Mutating a minibinder against a Micromonospora hemerythrin domain protein

A tyrosine near the target's C terminus marked the site, its ring and hydroxyl set among nonpolar helical residues, with charged side chains nearby. The target was a hemerythrin HHE cation binding domain-containing protein from Micromonospora, and the binder was a 75-residue helical minibinder. All complexes described here were computed models, and all binding outcomes were predictions drawn from them, not measurements.

Target sequence: MVTSPIQQPTTVLGRALAASGEPRWRERLIVHLGPVRQGFTEHVRITEGPAGRYADLLRTAPRLHRGVRLLVDEHAAIVAALAALQHAVGSSAVSAEEVREQAGNLLRALDRHRRRGADLLWEAYQADLGGGD

Starting binder: QSLLEDFEDVEDAGWFIFDVRREVRASGDPELKAEFREAQDGKGTPEESVAAALEFIERNPDDLPRFARRRRRRR

Predicted starting complex, target first:
């Protein structure tokens, strides 16, 4: 059994967003945003941290350096987007429509990021298990 | 019934394959490496790659201790 640090929290956040017509919707969104932020912080540590997954990948397949750099850049953008959304959800000055738009954009960015990470791994495998011994 | 536990996330499936490959590499066993390479050759989807890796692990439990269950002595 494999459990992603952000997959389950992201799914739960998406369901909360889809229920945006229900009472106390923003309060529920705040509750589910925390686990996404926490899970993404862990994802960043696992991937680009010291002795992390990206260092291991580049040791095996150094040709993927550019792709790894782009994923790291996306990490910073998503961290910033998560912080901005948390601020927006808690601010009475930000409309429900704007919160919904920011949350939707964030969820799409998270999905895109995971797909790009998978694409990079598959590139390593298809190049003759390229970094394979 | 959730499929999250079955590698529905393609990135998680990718890192699983990476971990198996790392353990095979660390073994220093050229025959084990060749067997893993052959098992993965031609797989076109993460699901196929994972299934092949699981079968490979089942064939080589003593060589891949991080992935094998240690319950044989209790049968």
């Amino acid at each position: 059994m494999v459990t992603s640090p952000i997959q389950q929290p992201t799914t739960v956040l998406g369901r909360a967003l889809a229920a945006s017509g229900e009472p106390r919707w923003r309060e529920r969104l705040i509750v589910h945003l925390g686990p996404v932020r926490q899970g993404f912080t862990e994802h960043v540590r696992i991937t680009e941290g010291p002795a992390g997954r990206y260092a291991d990948l580049l040791r095996t397949a150094p040709r993927l350096h550019r792709g790894v750099r782009l994923l790291v850049d996306e990490h910073a953008a998503i961290v910033a987007a998560l912080a901005a959304l948390q601020h927006a959800v808690g601010s009475s000055a930000v409309s429900a429509e704007e919160v919904r738009e920011q949350a939707g954009n964030l969820l799409r960015a998270l999905d895109r990021h995971r797909r790009r990470g998978a694409d990079l791994l598959w590139e390593a495998y298809q190049a003759d298990l390229g970094g394979g011994d | 019934q959730s499929l999250l536990e079955d590698f529905e996330d393609v990135e998680d499936a990718g890192w699983f394959i990476f971990d198996v490959r790392r353990e095979v590499r660390a073994s220093g066993d050229p025959e084990l490496k060749a067997e893993f390479r052959e098992a993965q050759d031609g797989k076109g989807t993460p699901e196929e790659s994972v299934a092949a890796a699981l079968e490979f692990i089942e064939r080589n439990p003593d060589d891949l201790p991080r992935f094998a269950r240690r319950r044989r002595r209790r049968r």

The binder's second helix supplied most of the starting interface. Its Trp15 lay against target Arg53, Tyr54, Leu57 and Leu121, its Ile17 against Tyr125, and its Phe18 against Asp56 and Leu57. Binder Asp9, Asp19, Arg22 and Arg25 formed salt bridges with target Arg114, Arg53, Asp56 and Asp133, respectively. Each step mutated the incumbent, the best design so far, and was judged against it.

The first step, Q40M, was predicted to leave binding about the same. Binder Gln40, in the third helix, had no stable contact, whereas methionine lay against target Tyr125 and made a backbone hydrogen bond to it. The added contact brought no evident benefit, and the starting design remained the incumbent.

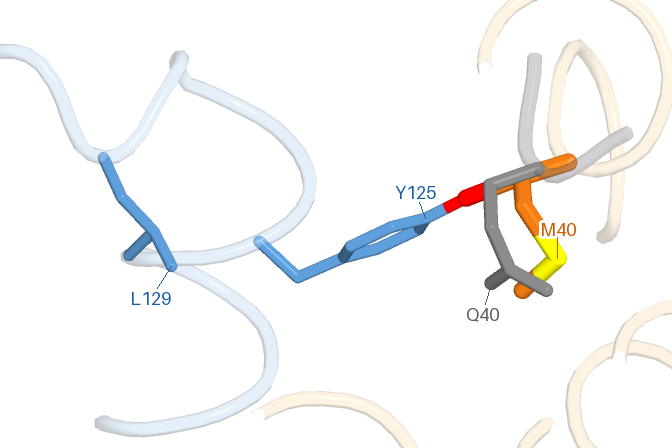
Q40M near target Tyr125 and Leu129, with the old side chain in gray, the new one in orange and target residues in blue. Dashes in these pictures mark polar contacts in a single prediction; the discussion ignores those that don't recur across predictions.

W15Y was predicted to impair binding and was discarded. The tryptophan had spanned target Arg53, Tyr54, Leu57 and Leu121, and with tyrosine the binder could not be placed reliably. The smaller, more polar ring probably covered this patch less well than the indole.

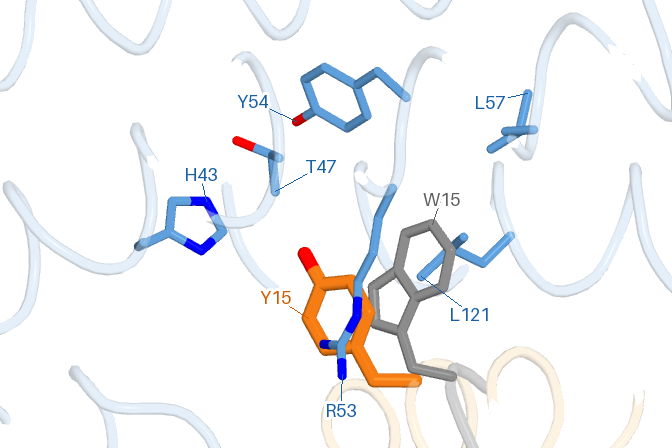
W15Y among target Arg53, Tyr54, Leu57 and Leu121.

D12V made little difference to predicted binding and was not kept. Valine still touched target Ser4 but could not reproduce the aspartate's hydrogen bond to that residue's backbone. The binder also shifted, bringing its Arg21 and Arg25 to target Asp128, which may have offset the loss.

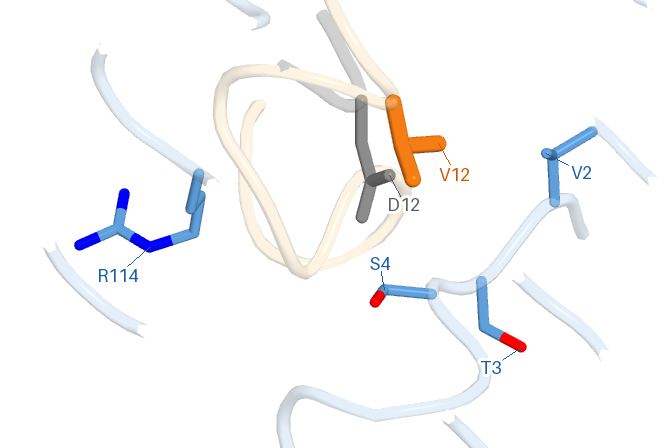
D12V beside target Val2, Thr3, Ser4 and Arg114.

With F18G+R21L+R70E, predicted binding stayed level and the incumbent stood. Glycine gave up the phenylalanine's packing against target Asp56 and Leu57 while retaining a backbone hydrogen bond to Tyr125. In a shifted pose, binder Leu21 settled against target Tyr125, Asp128 and Leu129, and position 70 remained out of steady contact. Either the phenyl ring contributed little or the new contacts compensated for it.

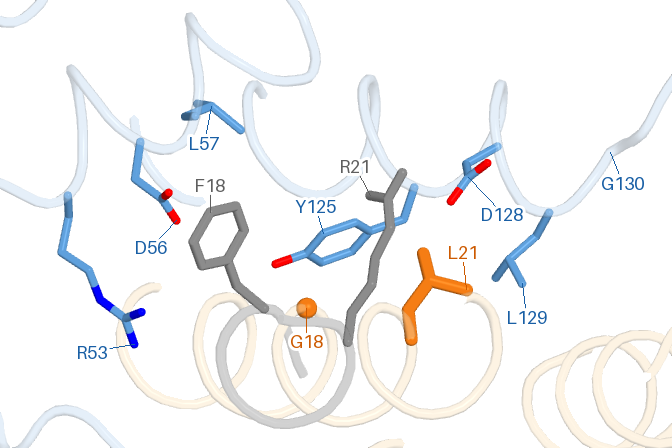
R21L and F18G with target Asp56, Leu57, Tyr125, Asp128 and Leu129.

R25H was predicted to neither improve nor impair binding, so it was set aside. The shorter, mostly neutral histidine lost the arginine's salt bridge to target Asp133, suggesting that this pairing with the target's last residue was worth little.

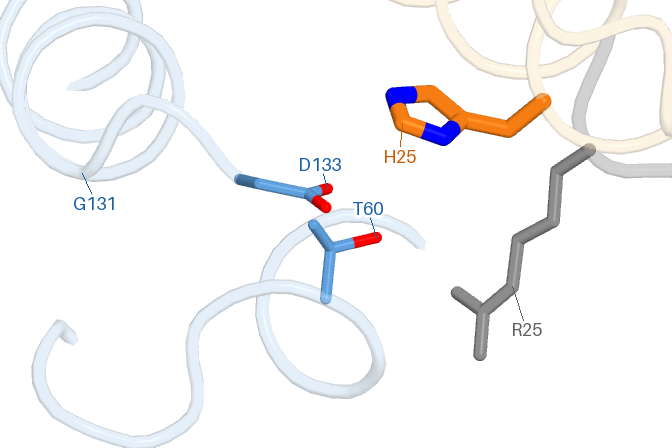
R25H near target Thr60, Gly131 and Asp133.

The next mutation, W15L, was predicted to impair binding. As with tyrosine, the model gave no dependable placement, and binder Trp15 stayed. Since leucine is thoroughly nonpolar, the patch seemed to need the breadth of the indole as well as its hydrophobicity.

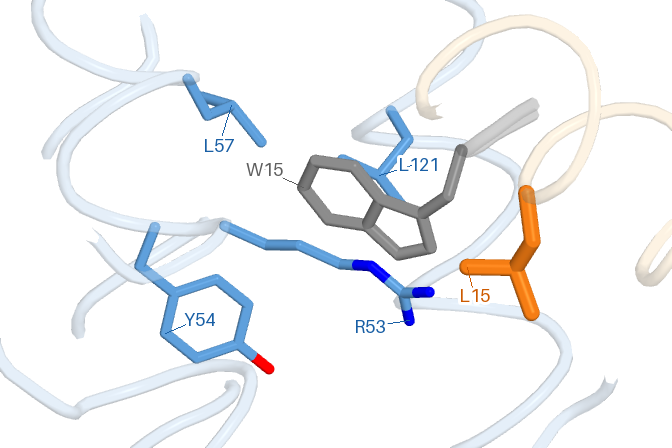
W15L among target Arg53, Tyr54, Leu57 and Leu121.

L4V left predicted binding essentially unchanged and was not adopted. The pose moved, but neither side chain at this position in the binder's first helix made lasting contact with the target.

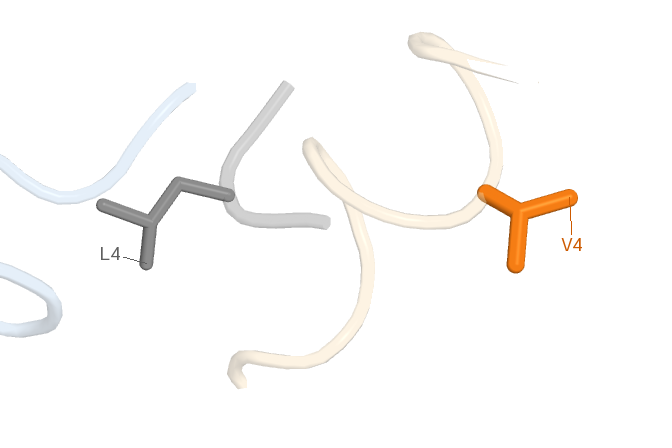
L4V, with the old binder laid onto the new pose and no target residue close enough to draw.

For R21H, the prediction was again no appreciable change. Binder Arg21 had only grazed target Tyr125 and the stretch from Leu129 to Gly131, while histidine rested on Leu129 in an altered pose. That modest contact apparently added little, and arginine was retained.

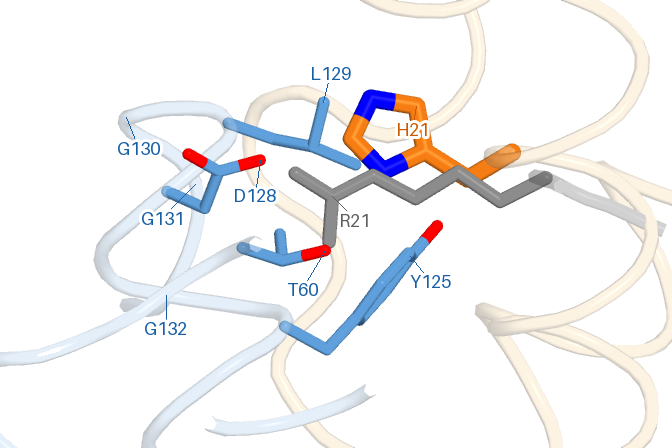
R21H beside target Tyr125, Asp128, Leu129, Gly130 and Gly131.

R25L+R37F+K43S was predicted to be neutral and did not displace the incumbent. Binder Leu25 lost the salt bridge to target Asp133, Phe37 only brushed the target, and Ser43 gave up the lysine's faint contact. The pose shifted, and binder Arg21 met target Asp128. Removing this much positive charge was tolerated, perhaps because it had been peripheral.

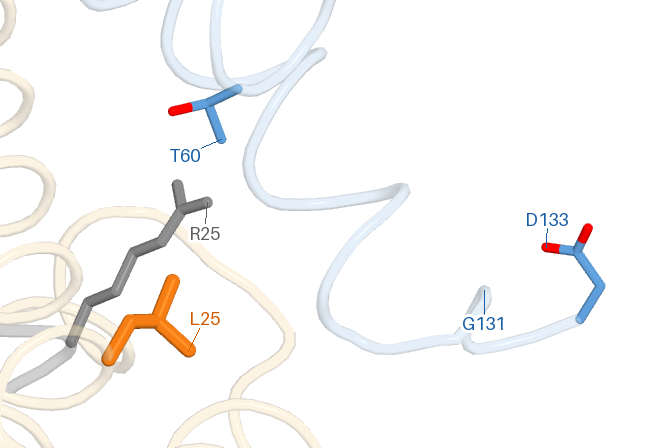
R25L near target Thr60, Gly131 and Asp133.

D9S+R25K+F36Y was predicted to improve binding and became the incumbent. Binder Ser9 surrendered the salt bridge to target Arg114, and Lys25 paired with target Asp128 in place of Asp133. In the binder's third helix, where Phe36 had made no stable contact, Tyr36 hydrogen-bonded to target Tyr125 and leaned on Leu129.

As the pose adjusted, binder Gln40 also hydrogen-bonded to target Tyr125 and binder Arg21 paired with target Asp133, although Trp15 slipped off target Tyr54. The polar network around Tyr125 was a plausible source of the gain, but the step did not separate the three mutations.

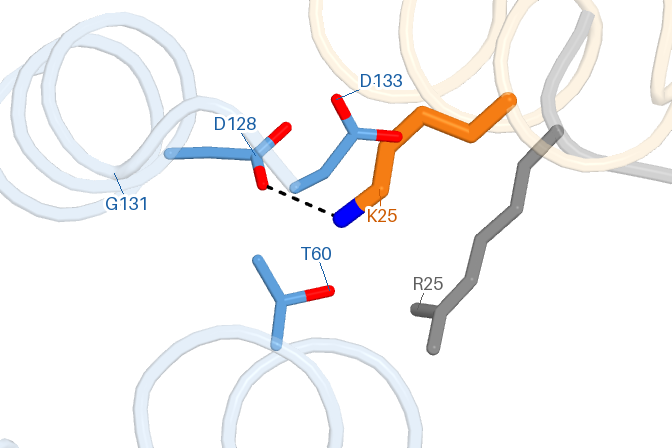
R25K with target Thr60, Asp128, Gly131 and Asp133.

I17L+F18L was predicted to improve binding greatly, and both mutations were carried forward. Binder Leu17 kept the isoleucine's contacts with target Trp122 and Tyr125. Phe18 had faced target Asp56, Leu57 and Thr60, whereas Leu18 nestled against Leu121, Ala124 and Tyr125. Binder Trp15 regained target Tyr54, and Arg21 traded its Asp133 salt bridge for hydrogen bonds to the target backbone at Ala124 and Tyr125. Together, the leucines probably fitted this nonpolar helical face more closely.

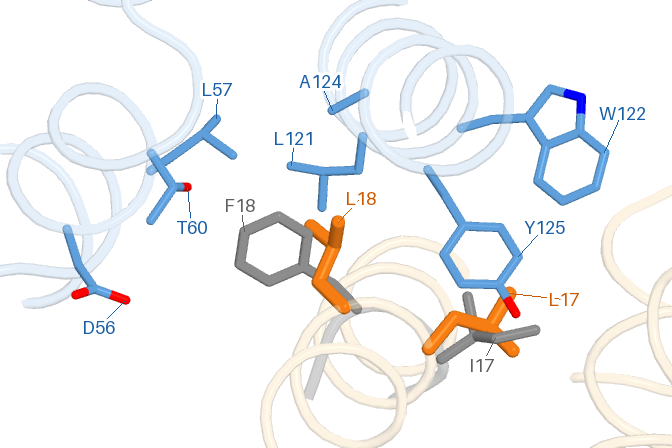
F18L and I17L with target Asp56, Leu57, Leu121, Trp122, Ala124 and Tyr125.

E8P+W15L was predicted to impair binding severely and was rejected. In the binder's loop, Pro8 lost the glutamate's contacts with target Val2 and Ser4. Leu15 reached target Arg53 and Leu121 but no longer Tyr54 or Leu57, and binder Arg21 lost its hydrogen bonds to the target backbone. Given the earlier W15L result, the missing indole was a likely cause, though proline may have added to the damage.

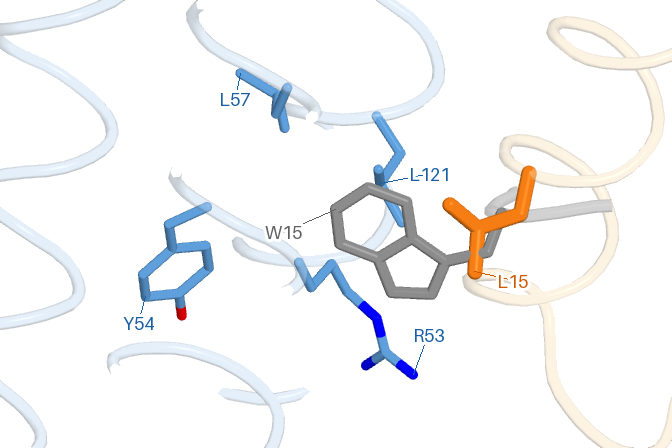
W15L with target Arg53, Tyr54, Leu57 and Leu121.

The reversion S9D had no clear effect on predicted binding, so serine stayed. Aspartate restored the salt bridge to target Arg114 and hydrogen-bonded to target Ser4. Polar contacts like these often repay little more than the cost of displacing water, which may have been the case here.

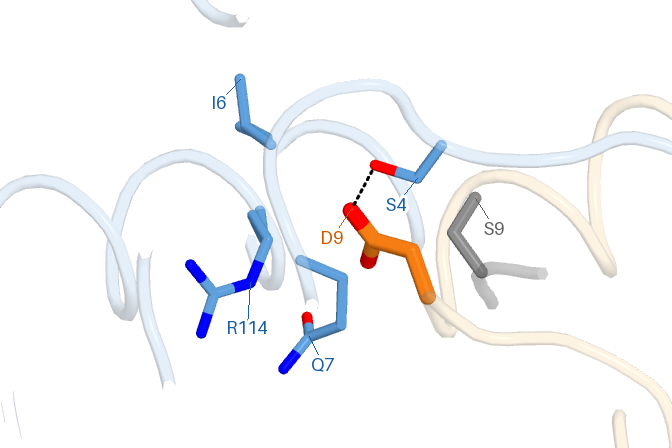
S9D beside target Ser4, Ile6, Gln7 and Arg114.

R71L was predicted to improve binding, giving a new incumbent. Neither residue at this position in the binder's fifth helix touched the target consistently. Elsewhere, binder Phe7 met target Met1 and binder Asp12 met target Thr3, while Arg21 moved onto target Leu129 and lost its hydrogen bonds to Ala124 and Tyr125. The contacts did not directly explain the gain.

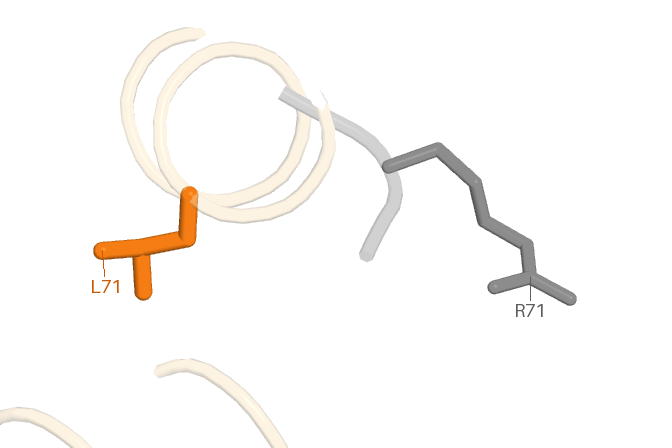
R71L, with the old binder superimposed on the new pose and no target residue near enough to show.

For R21L+Q40M, the prediction was sharply impaired binding, and the pair was dropped. By now binder Arg21 formed salt bridges with target Asp128 and Asp133 and a hydrogen bond to the Asp128 backbone, while Gln40 hydrogen-bonded to target Tyr125. Leucine and methionine preserved the packing against Tyr125 and Leu129 but none of those polar bonds. Both mutations had been tolerated in the starting design, presumably because the original residues were then scarcely engaged.

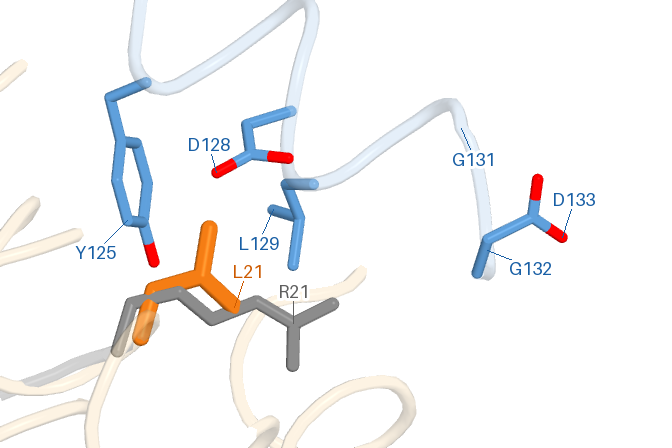
R21L among target Tyr125, Asp128, Leu129 and Asp133.

L17Q+R21D+P46V was also predicted to impair binding heavily, leaving the incumbent in place. Binder Gln17 lost the leucine's contact with target Trp122, and Asp21 put a negative charge beside target Asp128, where arginine had made a salt bridge. Binder Val46 touched Trp122 as proline had. Charge repulsion and lost nonpolar packing were both reasonable suspects.

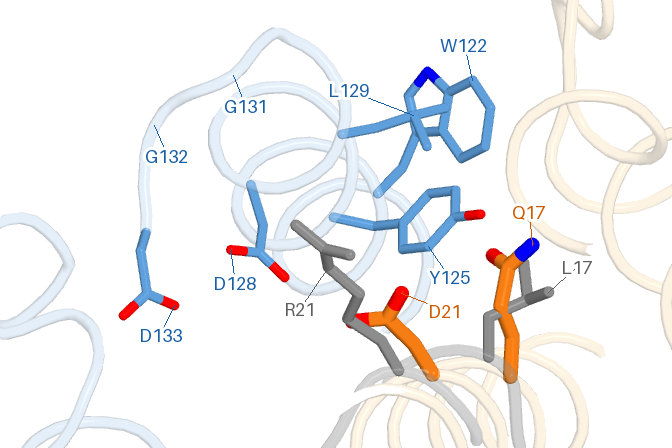
R21D and L17Q with target Trp122, Tyr125, Asp128 and Asp133.

Predicted binding held steady with G14V, which was not taken forward. Glycine had hardly reached target Leu121, while valine pressed against both Leu121 and Trp122. However, binder Leu17 lost Trp122 and Leu18 lost target Ala124, so the extra bulk seemed merely to redistribute the packing.

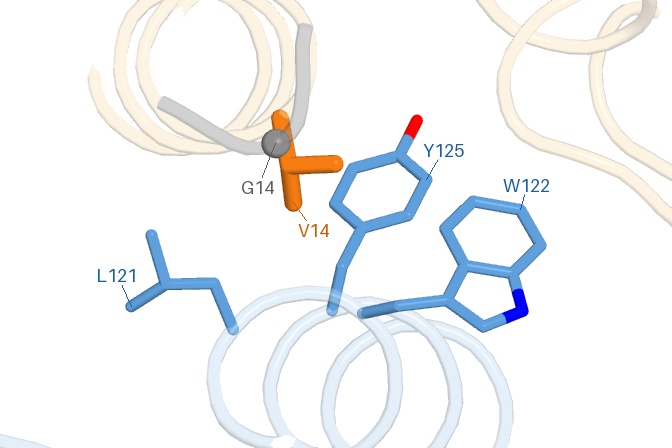
G14V beside target Leu121, Trp122 and Tyr125.

Q40M, made alone on this incumbent, was predicted to impair binding greatly, and glutamine was kept. Binder Gln40 had hydrogen-bonded to target Tyr125 and lain against it and Leu129, whereas methionine only skimmed them. Binder Arg21 also lost its salt bridge to target Asp133. The contrast with the first step suggested that the amide mattered once the pose had brought it into the network around Tyr125.

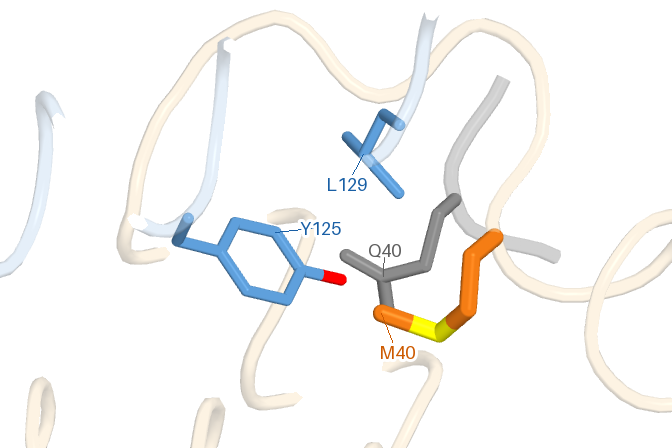
Q40M next to target Tyr125 and Leu129.

S9D, repeated with Leu71 in place, once more left predicted binding about the same and was not retained. Aspartate kept the serine's contact with target Gln7 and added a hydrogen bond to Ser4 and a salt bridge to Arg114, again without apparent reward.

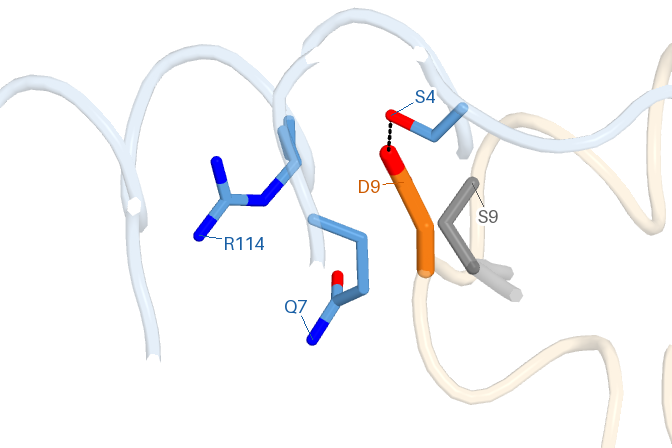
S9D with target Ser4, Gln7 and Arg114.

The best design overall carried D9S+I17L+F18L+R25K+F36Y+R71L. It was predicted to bind far better than the starting design, and its interface was modeled with confidence.

Final binder: QSLLEDFESVEDAGWFLLDVRREVKASGDPELKAEYREAQDGKGTPEESVAAALEFIERNPDDLPRFARRLRRRR

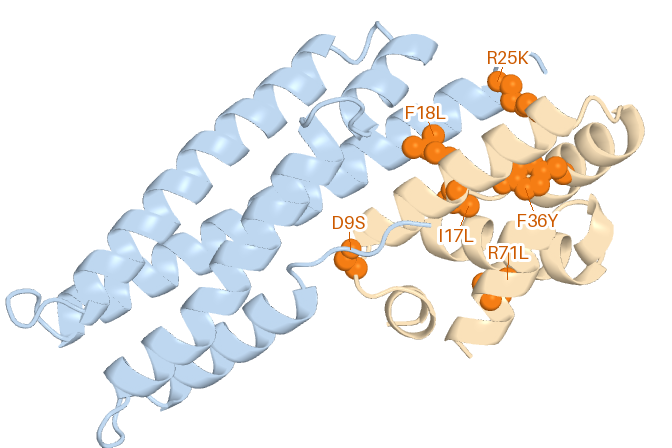
The whole final complex, with the target in pale blue, the binder in pale orange and side chains that differ from the start as orange spheres.

The predictions favored a binder with a closely fitted nonpolar center on its second helix. That meant tryptophan at position 15, spread over target Arg53, Tyr54 and Leu121, and leucines at 17 and 18 against target Leu121, Trp122, Ala124 and Tyr125. Beside this center they favored hydrogen-bonding partners for target Tyr125, most clearly binder Gln40 and possibly Tyr36, and a positive side chain such as Arg21 facing target Asp128 and Asp133. Leucine at binder position 71 also helped, for no evident structural reason.

Salt bridges from binder position 9 to target Arg114, or from position 25 to Asp133, appeared optional, as did extra bulk at position 14. The changes to avoid were a smaller side chain at 15, methionine at 40 once the glutamine had engaged Tyr125, and combinations that removed or reversed the charge of an engaged Arg21, one of which also made position 17 polar.